# Substitutions in a minibinder against a DUF306 protein

The starting design was a helical minibinder of 87 residues, directed against a DUF306 domain-containing protein from Ignavibacteria.

Target sequence: MTQEYGKVLEKEEAEKEFGLVTFSLEVKSSEVRNLISESPGNIMFKFVDNNLIVLNKNRQTIYGTFTAKSSDVFRNISTTVLSDLLVRGGQETTQFQMRGEIFSIENGLTVLEMTQPCPPFC

Starting design: NMAKKRVRELVKQAEELERKYMGGEDTFWRLSGKEQEEFKNKFYKIADEIADLVEKGEITRKEALDLAKDYPLIWLMVHNAIKMANQ

The two are predicted to dock like this:
């Protein structure tokens, strides 16, 4: 399976399709790049009690404090897509967001959406 | 409406698949690679069929998502499938 997880969209399109941001956390883009380097291929995200939790591809926590259970579902993203967001967005900060039940990542005028749940898409 | 009834059937099928392949704490992780792939392919197919009904205008996006609202995993898969169909 070589399917790419996640898709980068223009912010204007994302706002029309997904509604208003209901929760947001800002992370330095340099930190996001460090996280990508710690999880080549795929990287996983979840909010737990309003904190961002990041797992590497082996489901080991690399950002935040959280012990993932086997049944916990994280939002899985191809690191190439996340890197593309950072390059196209070009800003020094990146916003990790919820729009209701939709997880998104915004940088500048671009938004990453369509993450896949792991499990089963790991 | 016929499409609404079909979507309810498809959501039920997806829920049954989820229970079978992911129902216990470690159920998914104990599956073989082949079993994991089988589950993913069946799940995609269900979500794609629902998205096709939305694309054809036989049911609205809102109605389809509302029918899956009690099942977060199914809801997300349907949402993603509808977005893929509209690209």
């Amino acid at each position: 399976m070589t399917q790419e997880y996640g898709k980068v969209l223009e912010k204007e399109e994302a706002e029309k399709e997904f509604g208003l941001v209901t929760f947001s956390l800002e992370v330095k883009s340099s930190e996001v790049r460090n996280l990508i380097s710690e999880s080549p291929g795929n990287i996983m995200f979840k909010f737990v009690d309003n904190n961002l939790i990041v797992l590497n591809k082996n489901r080991q926590t690399i950002y935040g404090t959280f012990t993932a259970k086997s049944s916990d579902v994280f939002r899985n993203i191809s690191t190439t897509v996340l890197s593309d967001l950072l390059v196209r967005g070009g800003q020094e900060t990146t916003q990790f967001q919820m729009r209701g039940e939709i997880f998104s990542i915004e940088n500048g005028l671009t938004v990453l959406e369509m993450t896949q749940p792991c499990p089963p898409f790991c | 409406n016929m499409a609404k009834k079909r979507v309810r059937e498809l959501v039920k099928q997806a829920e049954e698949l989820e229970r079978k392949y992911m129902g216990g704490e470690d159920t998914f992780w104990r599956l073989s690679g082949k079993e994991q792939e089988e589950f993913k392919n069946k799940f995609y197919k269900i979500a794609d069929e629902i998205a096709d009904l939305v694309e054809k205008g036989e049911i609205t996006r809102k109605e389809a998502l509302d029918l899956a609202k009690d099942y977060p995993l199914i809801w997300l898969m349907v949402h993603n499938a509808i977005k893929m169909a509209n690209q």

The binder gathered Met22, Phe28, Trp29, Phe39, Lys40 and Tyr44 around the target's C-terminal loop, Pro119 to Cys122, while its Glu25 and Asp26 hydrogen-bonded to the target's Ser70. Its fourth helix ran from the target's Pro117 toward Ile102, Met114 and Phe18, and its Arg61 and Lys83 formed salt bridges with the target's Glu17.

All structures and effects described here came from comparing computed models of the complex, and none was measured. Each step modified the running best and was judged against it.

## Step 1: Lys40 to Ile

Changing Lys40 to Ile, in the binder's second helix, left the modelled interaction about as strong as before. Both side chains lay against the target's Pro120 and Phe121, so the lysine may have served mainly as a hydrocarbon chain. Nearby, binder Phe43 reached Phe121, while binder Tyr44 lost its hydrogen bond to the target's Gln3. The starting design remained the running best.

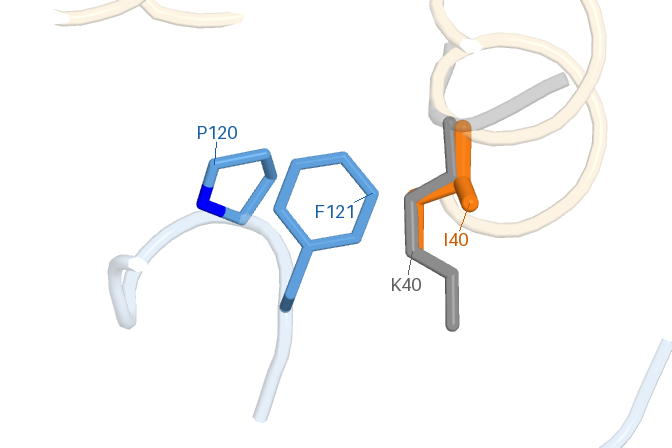
Lys40 to Ile beside the target's Pro120 and Phe121, with the old side chain in gray, the new one in orange and target residues in blue. Throughout, dashed lines are the polar contacts of just the one model drawn; some don't hold up in repeat predictions, and the text doesn't count them.

## Step 2: Met84 to Lys

Replacing Met84 with Lys, at the end of the fourth helix, was predicted to improve binding. The methionine had rested on the target's Met114, which the lysine only grazed, and binder Phe43 gained contact with the target's Phe121. These contacts did not clearly explain the gain, although a charged residue may suit this peripheral position. The design with Lys84 became the running best.

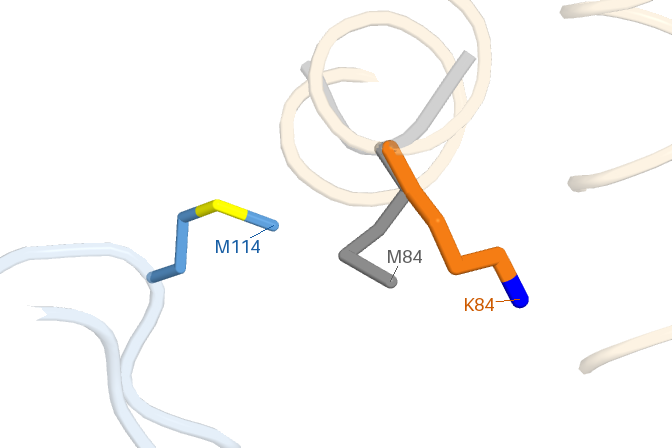
Met84 to Lys, shown with the target's Met114.

## Step 3: Phe28 to Tyr and His79 to Arg

With Phe28 to Tyr and His79 to Arg together, the modelled interaction got weaker. Tyr28, in the loop after the first helix, kept the target's Pro119 and Pro120 and added Cys122. In the fourth helix, Arg79 turned the histidine's hydrogen bond to the target's Glu113 into a salt bridge but lost contact with Phe18. Binder Arg61 also lost its salt bridge to the target's Glu17. The new charge pair may have been poor compensation, and neither substitution was kept.

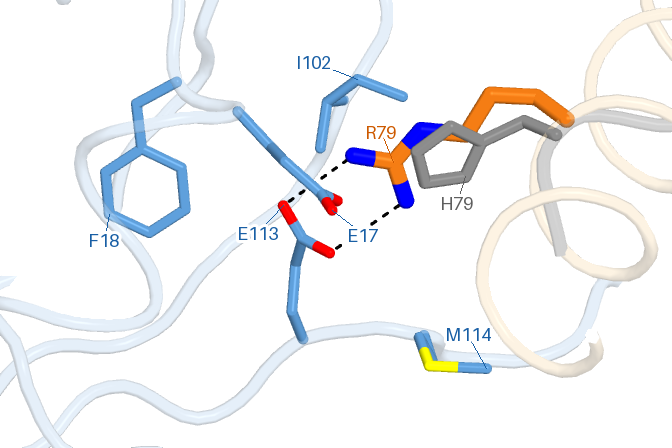
His79 to Arg among the target's Glu17, Phe18, Ile102, Glu113 and Met114.

## Step 4: Lys40 to Gln and Trp75 to Phe

The modelled interaction got stronger when Lys40 to Gln was combined with Trp75 to Phe. Gln40 stayed against the target's Phe121 and hydrogen-bonded to the backbone of Pro120, whose carbonyl is a natural partner for an amide. Phe75, in the fourth helix, met the target's Glu101 and Ile102 as the larger tryptophan had. The new bond was a plausible contributor, but the two effects could not be separated. Both substitutions were carried forward.

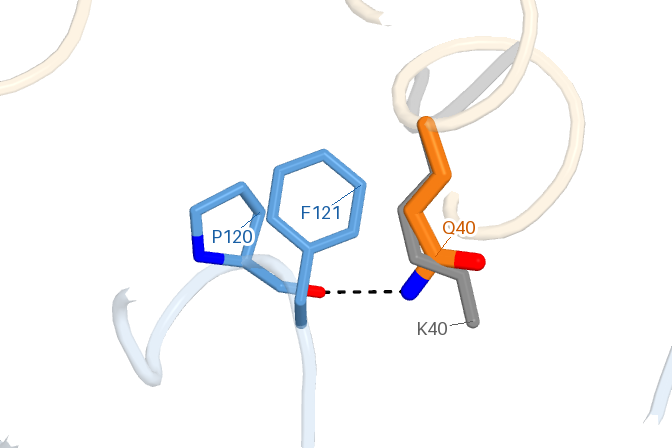
Lys40 to Gln next to the target's Pro120 and Phe121.

## Step 5: Phe28 to Tyr

On its own, Phe28 to Tyr made no appreciable difference to predicted binding. The ring still covered the target's Pro119 and Pro120, and the tyrosine added a hydrogen bond to the Pro120 backbone, perhaps merely replacing one to water. This pointed to Arg79 as the likelier problem in step 3, although the background had since changed. Phe28 stayed.

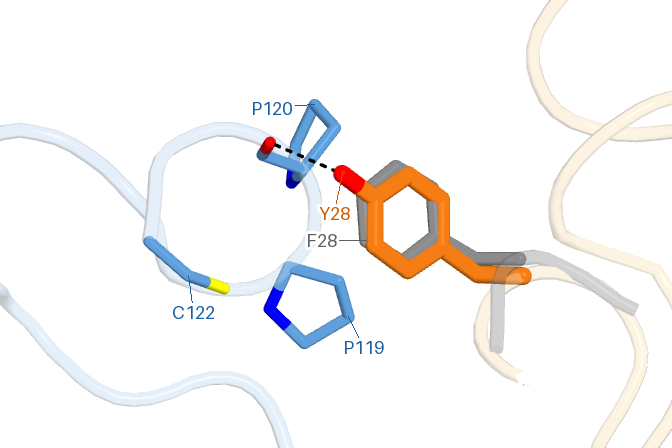
Phe28 to Tyr with the target's Pro119, Pro120 and Cys122.

## Step 6: Pro72 to Ile and Met77 to Arg

Pro72 to Ile with Met77 to Arg, both in the fourth helix, was predicted to impair binding severely. The proline had made no consistent contact, and the isoleucine only brushed the target's Arg75 and Glu101. Met77 had lain against the target's Pro117 and Phe121; arginine kept Phe121 and hydrogen-bonded to Gln116 but left Pro117. A charge may fit this nonpolar patch poorly, and removing the proline could also have disturbed the helix. The pair was discarded.

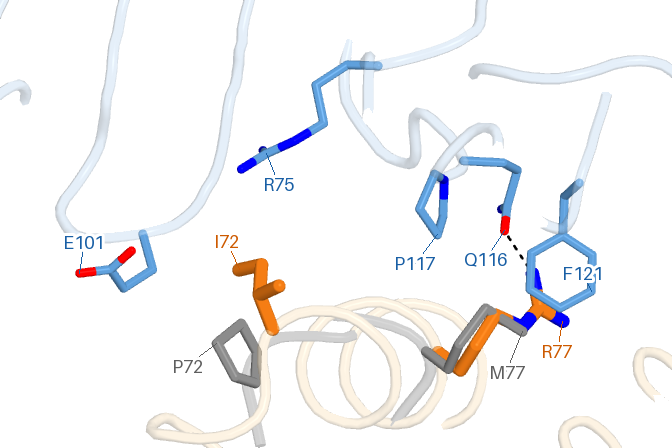
Met77 to Arg and Pro72 to Ile, with the target's Arg75, Glu101, Gln116, Pro117 and Phe121.

## Step 7: Asn80 to Ser

The single substitution Asn80 to Ser made the modelled interaction much weaker. From the fourth helix, the asparagine had touched the target's Met114 and hydrogen-bonded to the backbone of Thr115. Serine, apparently too short, did neither properly. Binder Leu76 also lost the target's Pro117, and binder His79 its bond to Glu113, suggesting that the asparagine helped seat the whole helix. Asn80 was retained.

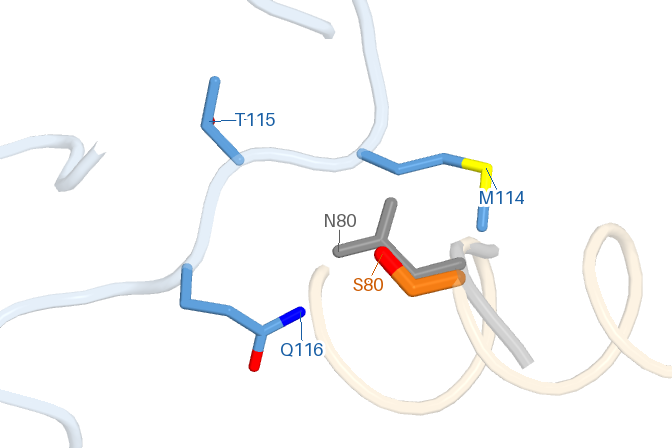
Asn80 to Ser opposite the target's Met114, Thr115 and Gln116.

## Step 8: Gln40 to Glu and His79 to Arg

Introducing Gln40 to Glu alongside His79 to Arg was predicted to impair binding greatly. The binder could no longer be placed reliably, so the new contacts were unknown. A charged glutamate cannot donate the hydrogen bond that Gln40 had made to the target's Pro120, and arginine may have fitted less well than histidine against the target's Ile102 and Glu113. Either could have contributed, and both were dropped.

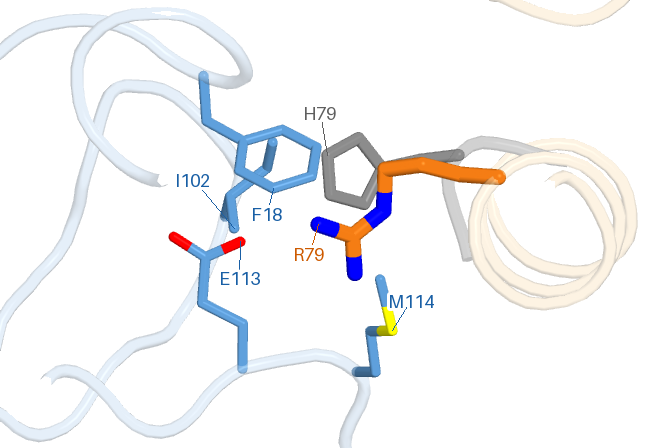
His79 to Arg with the target's Phe18, Ile102, Glu113 and Met114.

## Step 9: Asp26 to Tyr

After Asp26 to Tyr, the modelled interaction was essentially unchanged. This loop residue exchanged a hydrogen bond to the target's Ser70 for simple packing against it, while binder Trp29 and Phe43 lost contact with the target's Cys118 and Pro120, respectively. The aspartate's bond thus seemed replaceable, but the running best stood.

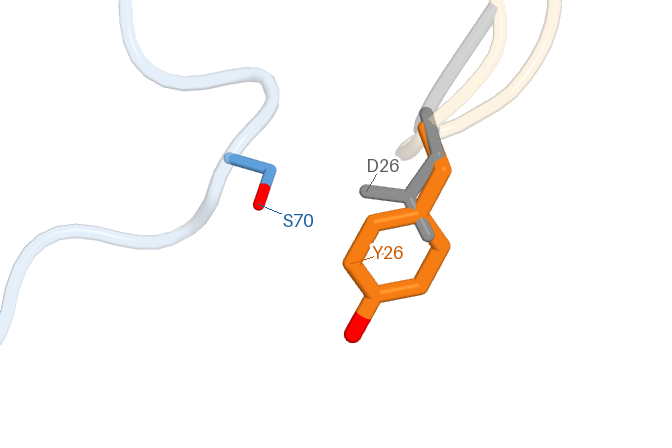
Asp26 to Tyr beside the target's Ser70.

## Step 10: Gln40 to Pro and Leu76 to Val

Pairing Gln40 to Pro with Leu76 to Val weakened the modelled interaction. Pro40 touched the target's Pro120 and Phe121 but offered no hydrogen bond, and proline tends to strain a helix. In the fourth helix, Leu76 had sat against the target's Arg75 and Pro117, which the shorter valine scarcely reached. Both were plausible costs, and neither substitution was adopted.

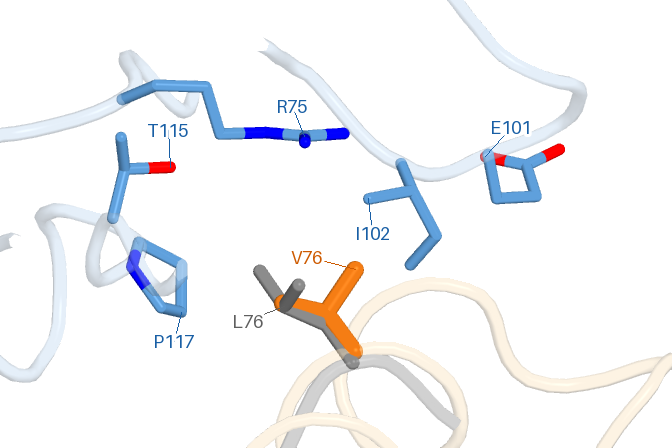
Leu76 to Val among the target's Arg75, Glu101, Ile102, Thr115 and Pro117.

## Step 11: Phe28 to Leu and Leu76 to Phe

The modelled interaction became far weaker with Phe28 to Leu and Leu76 to Phe. No trustworthy arrangement of the complex emerged, so any explanation rested on the old contacts. Leucine removed the aromatic face that had covered the target's Pro119 and Pro120, while phenylalanine may have been too bulky for the space by the target's Arg75 and Pro117. The running best was unaltered.

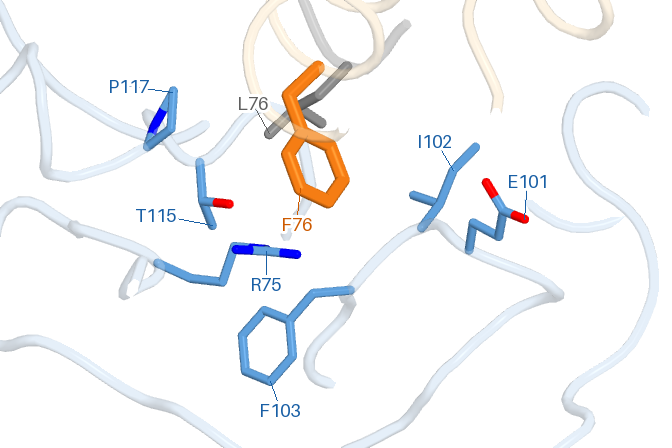
Leu76 to Phe with the target's Arg75, Glu101, Ile102, Phe103, Thr115 and Pro117.

## Step 12: Asn80 to Leu and Lys83 to Asp

Asn80 to Leu together with Lys83 to Asp was predicted to impair binding. Leu80 kept contact with the target's Met114 but, like serine earlier, lost the bond to the Thr115 backbone. One helical turn along, Asp83 touched the target's Phe18 but replaced the salt bridge to Glu17 with a close approach of negative charges. The lost bond and the repulsion could both have mattered, and the design was set aside.

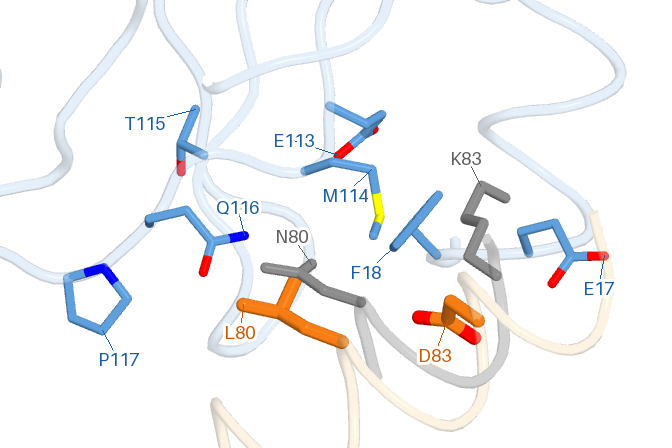
Lys83 to Asp and Asn80 to Leu, facing the target's Glu17, Phe18, Met114 and Thr115.

## Step 13: Asp26 to Phe and Leu76 to Phe

Combining Asp26 to Phe with Leu76 to Phe left the modelled interaction much weaker. Again the binder's placement was too uncertain for contacts to be read. Position 26, by the target's Ser70, had already tolerated an aromatic residue, whereas Phe76 was shared with step 11. Crowding near the target's Arg75 and Pro117 was therefore the likelier cause. Neither substitution was kept.

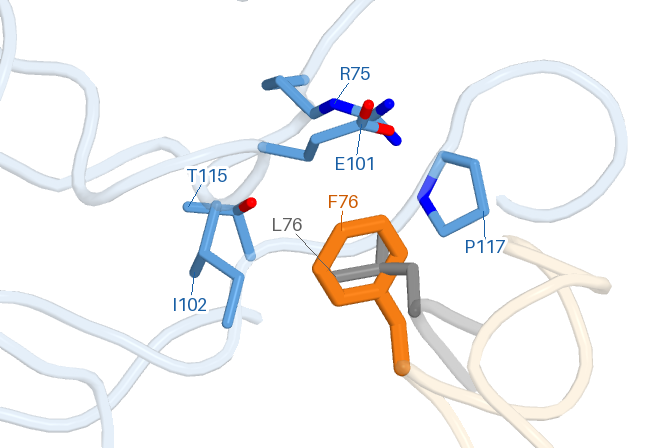
Leu76 to Phe beside the target's Arg75, Glu101, Ile102, Thr115 and Pro117.

## Step 14: Glu25 to Thr and Asp26 to Asn

Predicted binding held roughly level with Glu25 to Thr and Asp26 to Asn. Thr25 made only glancing contact with the target's Ser70, where the glutamate had rested, while Asn26 preserved the hydrogen bond to that serine. This part of the binder's loop apparently did not need its negative charges. The running best stayed as it was.

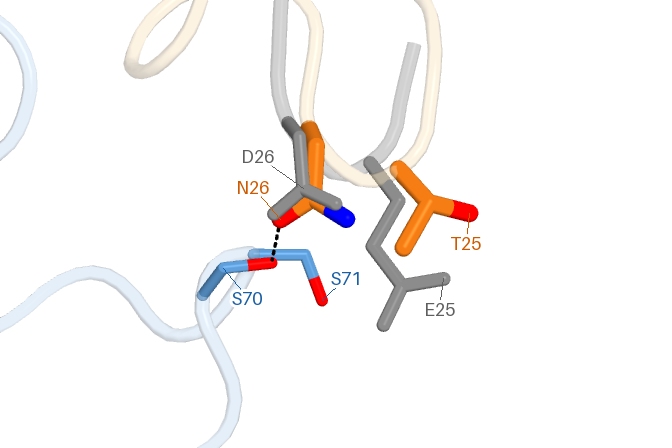
Glu25 to Thr and Asp26 to Asn near the target's Ser70 and Ser71.

## Step 15: Phe75 to Leu and Lys83 to Met

Phe75 to Leu together with Lys83 to Met was predicted to improve binding. Leu75 kept the target's Glu101 but no longer reached Ile102. Met83 gave up the salt bridge to the target's Glu17 and settled against Phe18 and Met114, and binder Arg61 also came to touch Phe18. A flexible nonpolar chain may suit that hydrophobic patch better than a charged one, though neither substitution was tested alone. Both entered the running best.

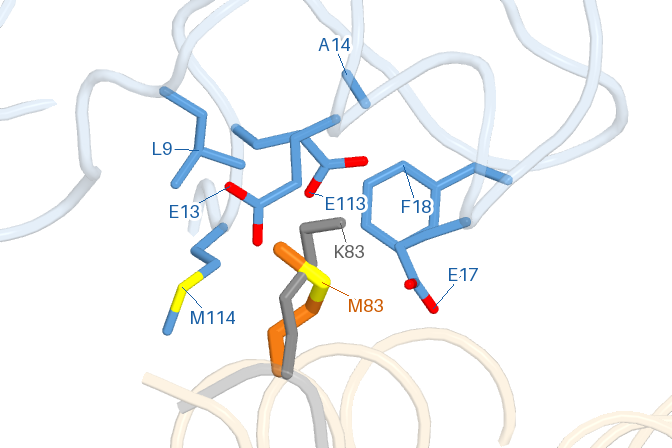
Lys83 to Met with the target's Glu17, Phe18, Glu113 and Met114.

## Step 16: Leu75 to Phe and Met77 to Arg

The modelled interaction got weaker when Leu75 to Phe accompanied Met77 to Arg. Phe75 regained the target's Ile102. As in step 6, Arg77 bonded to the target's Gln116 and left Pro117, and binder Phe43 lost the target's Pro120. The repeated pattern cast suspicion on the arginine, although the reversion at position 75 may have contributed. Both were rejected.

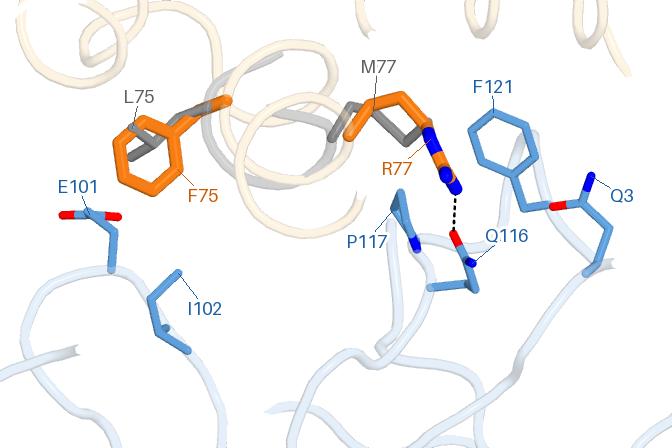
Met77 to Arg and Leu75 to Phe, with the target's Glu101, Ile102, Gln116, Pro117 and Phe121.

## Step 17: Met77 to Arg and Met83 to Lys

Making Met77 to Arg and Met83 to Lys together weakened the modelled interaction sharply. Arg77 once more traded the target's Pro117 for a bond to Gln116. Lys83 lay against the target's Phe18 and Met114 without recovering its salt bridge to Glu17. Placing charges on both nonpolar patches probably explained the large loss, and the two methionines stayed.

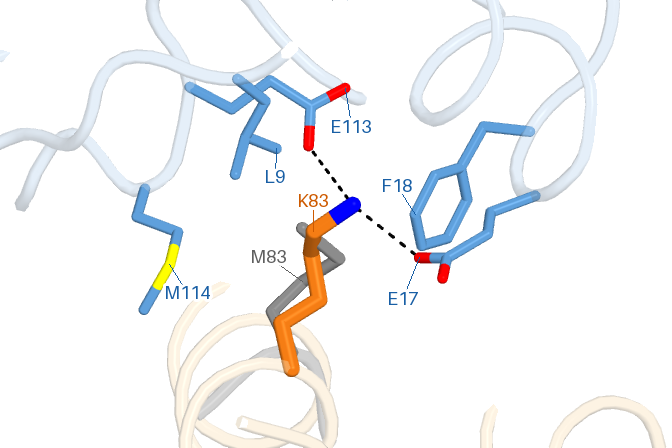
Met83 to Lys among the target's Leu9, Glu17, Phe18, Glu113 and Met114.

## Step 18: Phe39 to Ile and Leu73 to Met

Phe39 to Ile with Leu73 to Met was predicted to impair binding heavily. In the second helix, Ile39 all but lost the phenylalanine's contact with the target's Pro120. In the fourth, Met73 kept the target's Pro117 and Pro120 and added its Val73 and Pro119, while binder Trp29 lost its hydrogen bond to the target's Ser70 backbone. Despite the added contacts, the fit around the prolines may have been disturbed. Neither substitution was carried forward.

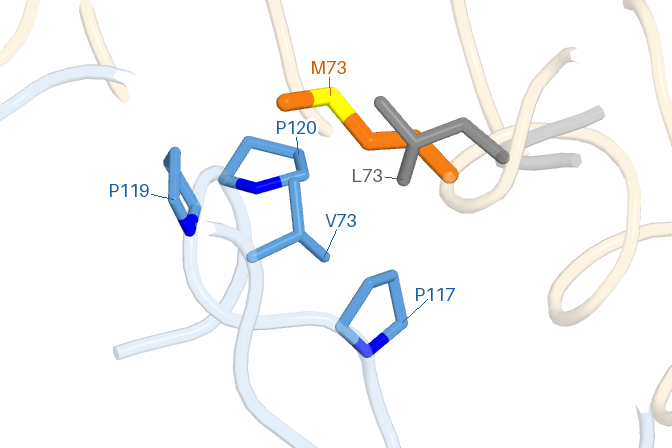
Leu73 to Met with the target's Val73, Pro117, Pro119 and Pro120.

## Step 19: Glu25 to Lys and Met83 to Gln

With Glu25 to Lys and Met83 to Gln, the modelled interaction got weaker. In this running best, Glu25 had hydrogen-bonded to the target's Ser71 and the Ser70 backbone, whereas lysine found no lasting partner. Gln83 still touched the target's Phe18 and Met114, but with a more polar side chain. Since threonine had been tolerated at position 25, the glutamine may have shared responsibility. The pair was not kept.

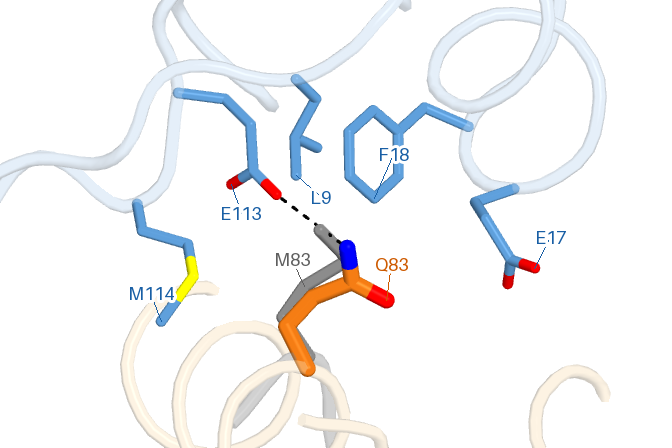
Met83 to Gln beside the target's Leu9, Glu17, Phe18, Glu113 and Met114.

## The final design

The best design overall came from step 15, and its modelled interaction was far stronger than the starting design's, with a confidently predicted interface. Its net substitutions were Lys40 to Gln, Trp75 to Leu, Lys83 to Met and Met84 to Lys.

Final design: NMAKKRVRELVKQAEELERKYMGGEDTFWRLSGKEQEEFQNKFYKIADEIADLVEKGEITRKEALDLAKDYPLILLMVHNAIMKANQ

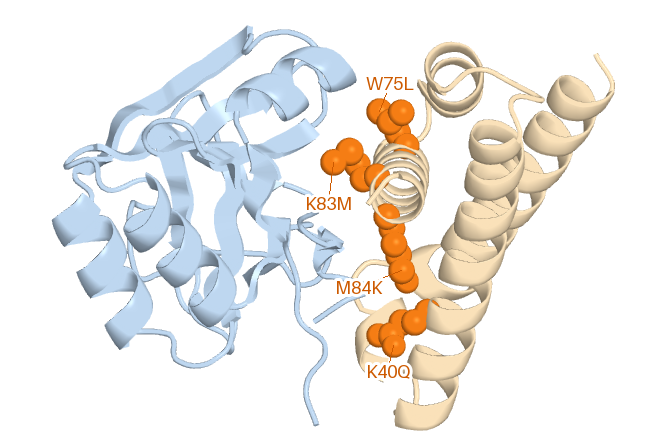
The whole final complex, with the target in pale blue, the binder in pale orange and side chains that differ from the start as orange spheres.

## What the predictions favored for this target

The predictions favored a snug, largely nonpolar enclosure of the target's Pro117 to Phe121. The binder supplied it with aromatic rings at positions 28, 29, 39, 43 and 44, methionine at 22 and 77, and leucine at 73 and 76. Along the fourth helix, the clearest preference was Asn80, bonded to the target's Thr115 backbone, with His79 beside it against the target's Ile102 and Glu113.

Gln40, bonded to the target's Pro120 backbone, and Met83, against the target's Phe18 and Met114, each arrived in a favorable pair, as did Leu75. Lys84 helped on its own, for unclear reasons. Binder positions 25 and 26 tolerated some variety, and tyrosine could replace Phe28.

The predictions argued most directly against shortening Asn80 to serine. From paired substitutions, they also argued against arginine at 77 or 79, a smaller or bulkier residue at 76, aspartate or glutamine at 83, and giving up the rings at 28 or 39. Overall, they favored preserving close nonpolar packing and hydrogen bonds to the target's backbone over adding charged contacts.